# Substitutions in a minibinder against octopus gamma-glutamylcyclotransferase

A tryptophan, set in a loop just after an isoleucine and a threonine, was the most distinctive residue of this site on octopus gamma-glutamylcyclotransferase. Around that loop lay tyrosines, a histidine and several charged residues. The binder had 64 residues and three helices.

Target sequence: MTGTFFYFAFGSNLLKERLLINNKTAIFKTVAKLENYCLKFAHKSITWCGHAATIVESKHDVVWGVVYEMNTSNMDSLDKQEGVDQNIYRPIEVRVKSMNDVTYDCRTYQLLGRDFGDPSPQYKDIIVRGALASGIPNDYIEFLKSIPDNGNKKKVPIYDEILSLLENSK

Starting binder: RLTKEERYRRALQRFLARRPGRDNEEIERKFEEVLEAIRDDDDDDDDDDDEDEVLLFLRFYFGI

Every structure and outcome here was computed, and none was measured in a laboratory. Each mutant was built from and compared with the working design, the best one up to that point.

## Phe31→Met, Asp52→Leu and Phe57→Tyr

For binding to the target, these substitutions were predicted to be strongly detrimental. In helix 2, the binder's Phe31 had rested on target Ile46. In helix 3, Asp52 had lain against target His43 and Ile88 and paired with Arg114, while Phe57 grazed Thr47. Leucine could not keep that salt bridge, but the mutant had no reliable placement on the target, so the cause stayed open.

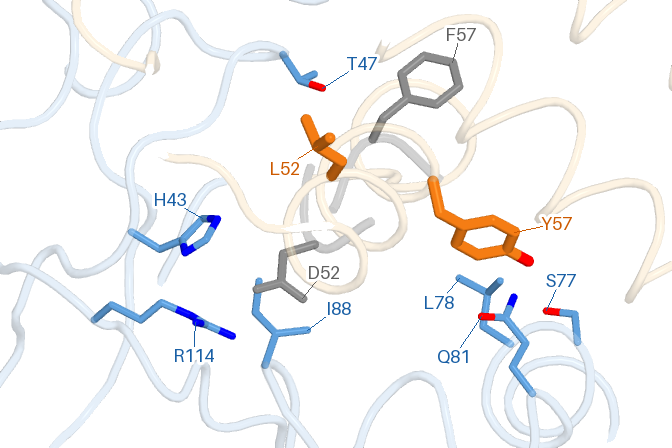
Asp52→Leu and Phe57→Tyr laid onto the earlier pose near target His43, Thr47 and Ile88, with old side chains gray, new ones orange and target residues blue. In every panel, a dashed line is a polar contact in that particular model; the text goes by what most predictions agree on, which may be fewer bonds.

## Leu58→Asn, Arg59→Glu and Phe60→Leu

These helix 3 substitutions greatly hurt predicted binding, leaving no dependable pose. The binder's Leu58 had only brushed target Leu78, but Arg59 had formed a salt bridge with Asp79, and Phe60 had nestled against Thr47, Trp48 and Ala52. Glutamate facing an aspartate could have turned attraction into repulsion, though that change was not isolated.

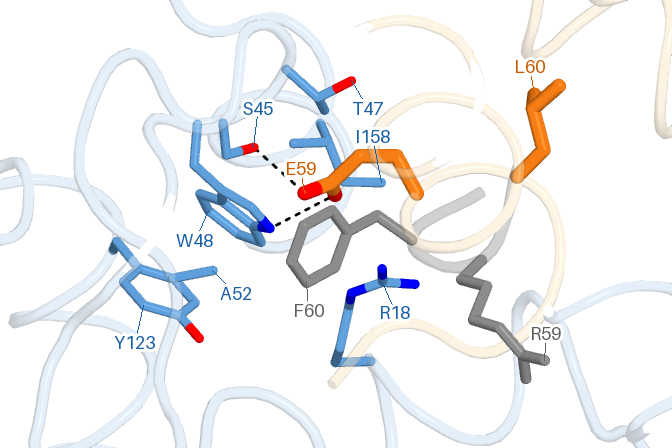
Arg59→Glu and Phe60→Leu, with target Arg18, Thr47, Trp48 and Ala52.

## Glu33→Ala, Glu53→Asp and Ile64→Leu

With these substitutions, the modelled association seemed to improve, and the mutant became the working design. In helix 2, Ala33 touched target Pro157 as glutamate had. In helix 3, the shorter Asp53 kept the hydrogen bond to target His43 but lost the one to the Ile46 backbone. At the binder's C-terminus, Leu64 still lay against target Tyr7 and Tyr109, added Leu78, and exchanged a backbone hydrogen bond to Asn13 for one to Tyr89. Leucine may have fitted among these rings better, but no substitution could take sole credit. The gain came despite lost salt bridges to target Arg114.

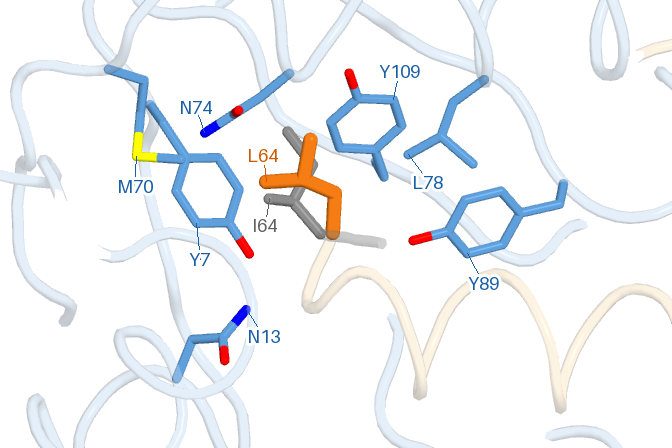
Ile64→Leu, with target Tyr7, Leu78, Tyr89 and Tyr109.

## Asp53→Phe

This substitution was predicted to be highly detrimental, and no convincing complex emerged. The binder's Asp53 had hydrogen-bonded to target His43 beside Ile46. A bulky phenyl ring cannot accept that bond as aspartate or glutamate can, which suggested that the position needed a polar group.

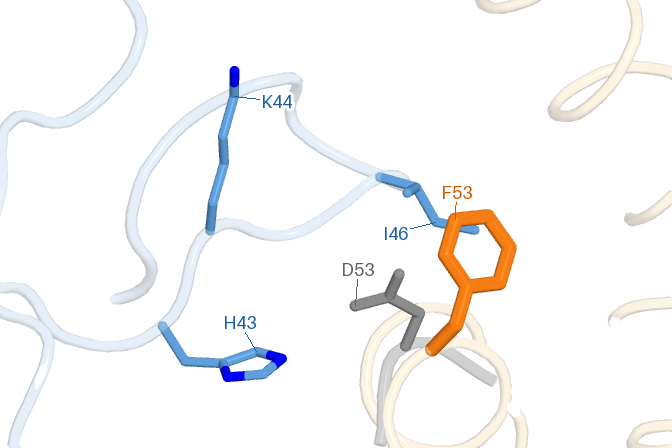
Asp53→Phe laid onto the earlier pose, with target His43, Lys44 and Ile46.

## Phe62→Tyr

Adding this hydroxyl at the end of helix 3 neither helped nor hurt predicted binding. The binder's Phe62 had touched target Leu78 and made a backbone hydrogen bond to Asn23; tyrosine instead bonded through its backbone to Ser77. Neighboring binder residues gained some contacts and lost others, apparently an even trade. Phenylalanine stayed.

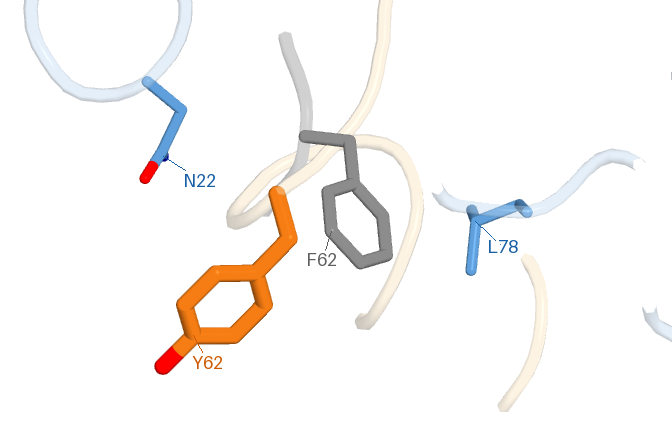
Phe62→Tyr, with target Asn22 and Leu78.

## Phe60→Leu

With this substitution alone, the computed association seemed to improve, and Leu60 joined the working design. Like phenylalanine, it sat against target Thr47, Trp48 and Ala52, with a backbone hydrogen bond to Arg18, so its own contacts did not explain the gain. Perhaps the smaller side chain let the helices settle: the binder's Phe57 now met target Ile46, Val34 met Pro157, and Arg59 recovered its salt bridge to Asp79. The earlier loss involving Leu60 therefore probably arose at position 58 or 59.

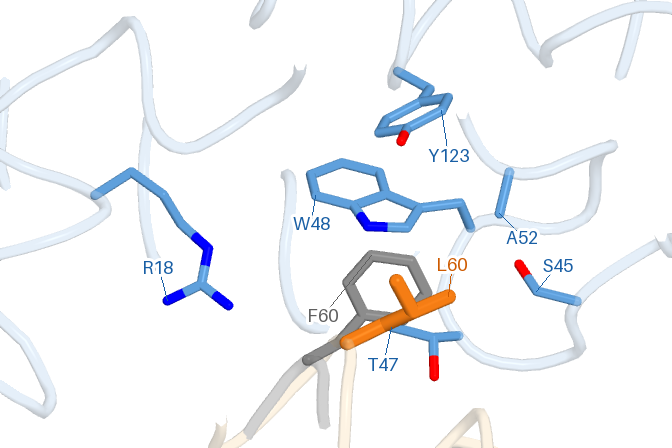
Phe60→Leu, with target Arg18, Thr47, Trp48 and Ala52.

## Leu55→Asn, Leu60→Phe and Leu64→Ile

For predicted binding, this combination was detrimental and was dropped. In helix 3, Asn55 leaned on target Ile88, which leucine had scarcely reached. The other substitutions restored starting residues. Phe60 kept the same partners, but the packing of binder Val34 and Phe57 disappeared, while Ile64 lost target Met70 and the backbone hydrogen bonds to Tyr7 and Tyr89. This agreed with a preference for leucine at 60 and perhaps 64.

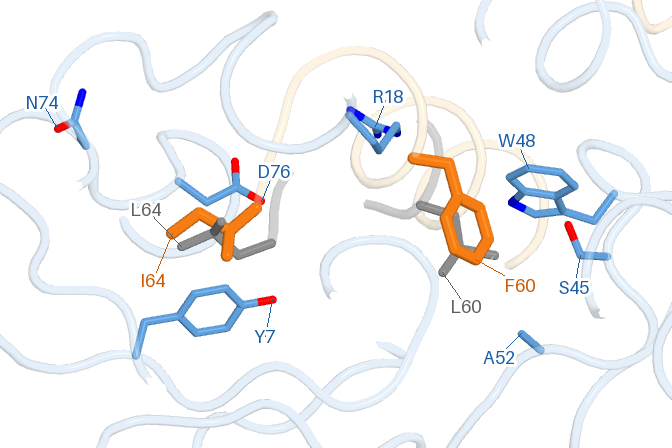
Leu64→Ile and Leu60→Phe, with target Tyr7, Arg18, Trp48 and Ala52.

## Ala37→Glu, Asp52→Glu and Phe57→Leu

These substitutions severely hurt predicted binding, and the binder found no trustworthy position. Its Ala37, in helix 2, had fitted against target Lys155 and Pro157, with Asp52 on Ile88 and Phe57 on Ile46. Glutamate may have crowded the alanine's space, or leucine covered Ile46 less well; the effects could not be separated.

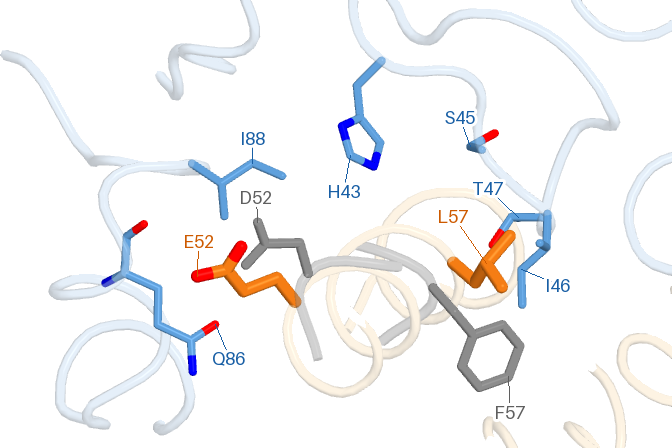
Asp52→Glu and Phe57→Leu laid onto the earlier pose, with target His43, Ile46 and Ile88.

## Leu60→Ala

With this substitution, the modelled association seemed to deteriorate sharply. Alanine kept the backbone hydrogen bond to target Arg18 and added one to Asn22, but lost the packing on Thr47, Trp48 and Ala52. The binder shifted, and its Asp53 let go of target His43. A methyl group was probably too short to anchor helix 3.

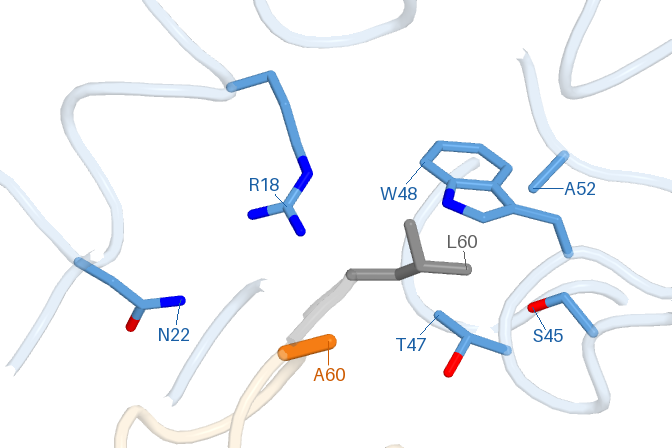
Leu60→Ala, with target Arg18, Asn22, Thr47, Trp48 and Ala52.

## Ile38→Leu, Phe62→Leu and Gly63→Asp

This set was computed to be very detrimental, although local contacts changed little. Leu38 in helix 2 still met target Ile46, Leu62 skimmed Asn22 as phenylalanine had, and Asp63 made only glancing contacts. Elsewhere, the binder's Asp53 lost its hydrogen bond to target His43. Replacing the flexible glycine may have strained the tail, but the contacts did not settle this.

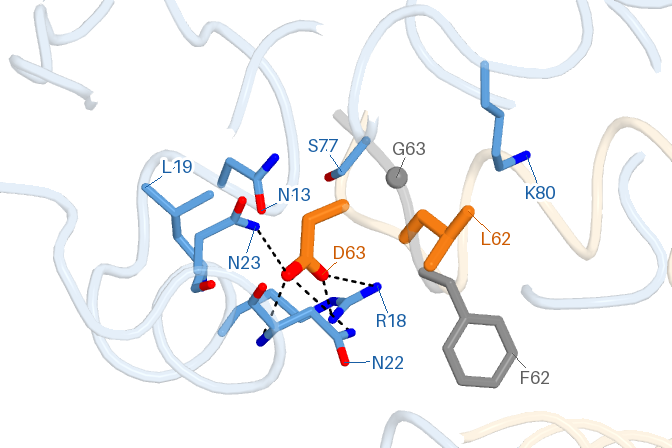
Gly63→Asp and Phe62→Leu, with target Asn13, Arg18 and Asn22.

## Asp49→Thr, Phe57→Val and Arg59→Ile

These substitutions badly hurt predicted binding and gave no credible pose. The binder's Asp49, in a loop, had no steady partner. Phe57, however, had covered target Ile46, and Arg59 had stretched along Leu78, Tyr89 and Tyr109 while pairing with Asp79. Valine and isoleucine offer less reach and no charge, and their branching near the backbone suits helices less well. Any of these could have contributed.

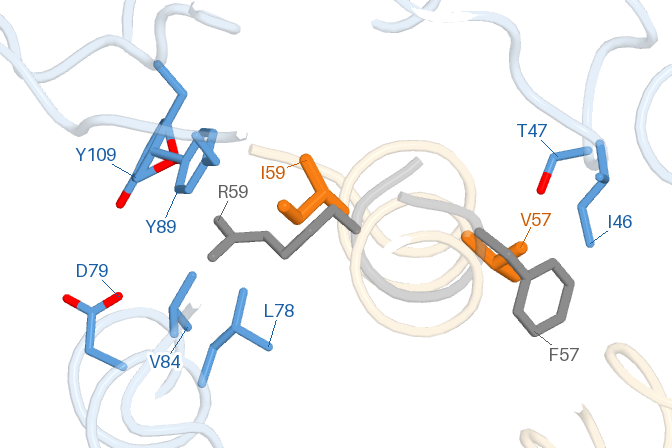
Arg59→Ile and Phe57→Val, with target Ile46, Leu78, Asp79 and Tyr89.

## Tyr61→Leu

With this substitution, the predicted association seemed to deteriorate greatly, and no reliable pose remained. The binder's Tyr61, late in helix 3, had packed between target Thr47 and Ile158 and hydrogen-bonded to Glu161. Leucine lacks both ring and hydroxyl, so hydrophobicity alone was apparently insufficient.

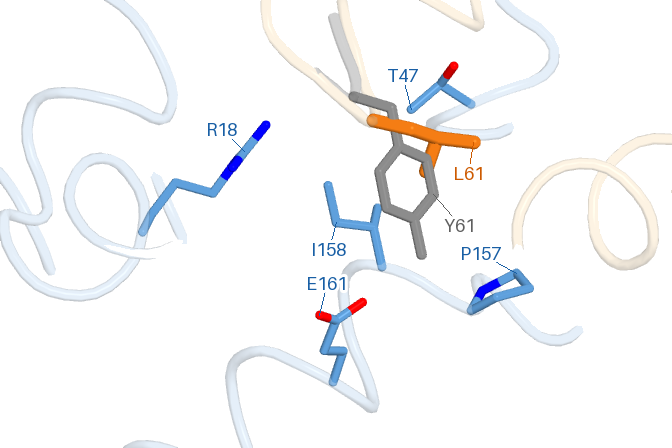
Tyr61→Leu laid onto the earlier pose, with target Thr47, Ile158 and Glu161.

## Leu56→Phe, Leu58→Gln and Tyr61→Asn

For binding, these helix 3 substitutions were predicted to be strongly detrimental, again without a dependable complex. The binder's Leu56 had fitted against target His43, Tyr89 and Leu111, where phenylalanine might have been too large, while Leu58 was peripheral. Given the previous mutant, losing the Tyr61 ring and hydroxyl could have been enough.

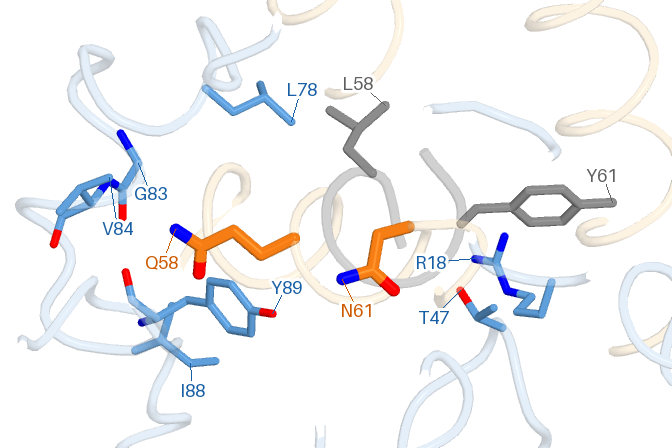
Tyr61→Asn and Leu58→Gln laid onto the earlier pose, with target Arg18, Thr47 and Leu78.

## Ala37→Gly, Asp52→Ala and Leu64→Tyr

This combination hurt computed binding heavily. Ala52 of the binder still touched target Ile88. Tyr64 spread onto target Phe5, Asn23 and Asn74 and hydrogen-bonded to Tyr109, but lost the backbone bond to Tyr89. Gly37 gave up target Lys155 and Pro157, and binder Val34 also left Pro157. Glycine may have loosened helix 2; whatever the cause, broader contact at the tail did not rescue the mutant.

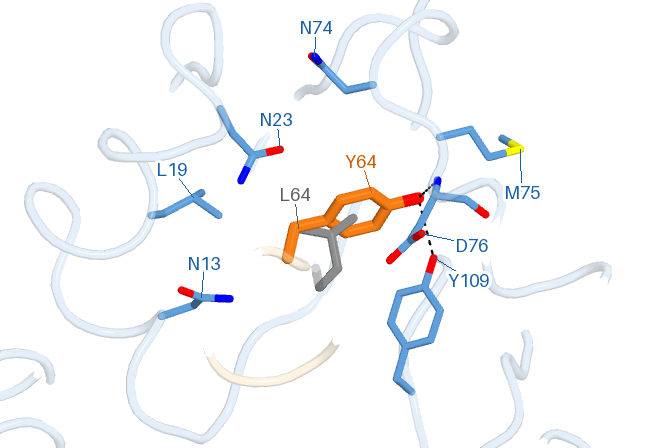
Leu64→Tyr, with target Asn23, Asn74 and Tyr109.

## Leu60→Val

With valine here, the modelled association seemed to deteriorate steeply. It still touched target Thr47 but no longer reached Trp48 or Ala52. The pose shifted, as with alanine, and the binder's Val34 and Ala37 left target Pro157. The site apparently required the reach that leucine and phenylalanine shared.

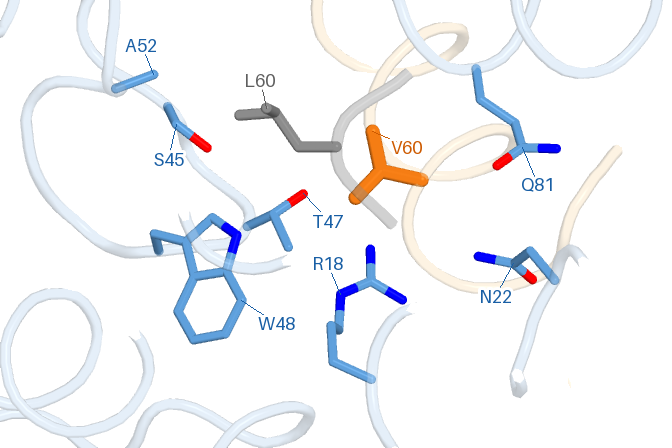
Leu60→Val, with target Thr47, Trp48 and Ala52.

## Phe31→Gln, Ala37→Leu and Leu56→Asp

These substitutions were predicted to be severely detrimental, leaving the binder without a convincing placement. Its Phe31 had barely met target Ile46, but Ala37 had sat close to Lys155 and Pro157, and Leu56 against His43, Tyr89 and Leu111. Crowding at 37 and a buried charge at 56 were both plausible causes.

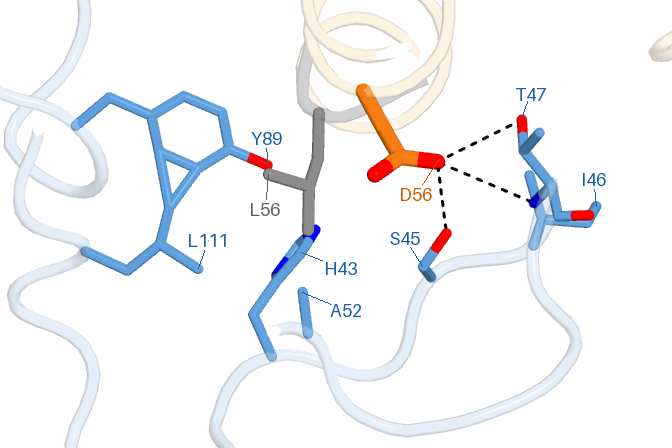
Leu56→Asp, with target His43, Tyr89 and Leu111.

## The resulting design

The best design overall carried Glu33→Ala, Glu53→Asp, Phe60→Leu and Ile64→Leu. It was predicted to bind far better than the starting binder, with a confidently modelled interface.

Final binder: RLTKEERYRRALQRFLARRPGRDNEEIERKFEAVLEAIRDDDDDDDDDDDEDDVLLFLRLYFGL

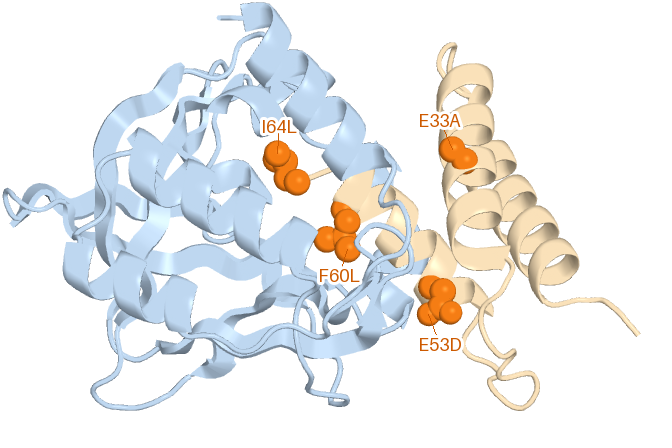
The final complex, with the target pale blue, the binder pale orange and side chains that differ from the start as orange spheres.

## What this target wants from a binder

The predictions favored an interface carried by helix 3, and single substitutions gave the clearest evidence. Binder position 60 needed a hydrophobic side chain long enough to reach target Trp48 and Ala52, with leucine ahead of phenylalanine. Position 61 favored tyrosine, against target Thr47, Ile158 and Glu161, and position 53 a hydrogen-bonding partner for His43, such as aspartate. Position 62 accepted phenylalanine or tyrosine.

Less directly, combined substitutions supported the binder's Arg59 opposite target Asp79, Leu56 against Tyr89 and Leu111, Phe57 on Ile46, the small Ala37 beside Pro157, and Leu64 among Tyr7, Met70 and Tyr109.

The predictions argued against alanine or valine at binder position 60, leucine at 61 and phenylalanine at 53. More tentatively, they discouraged removing the positive charge at 59, burying an acid at 56 or changing the size of the side chain at 37.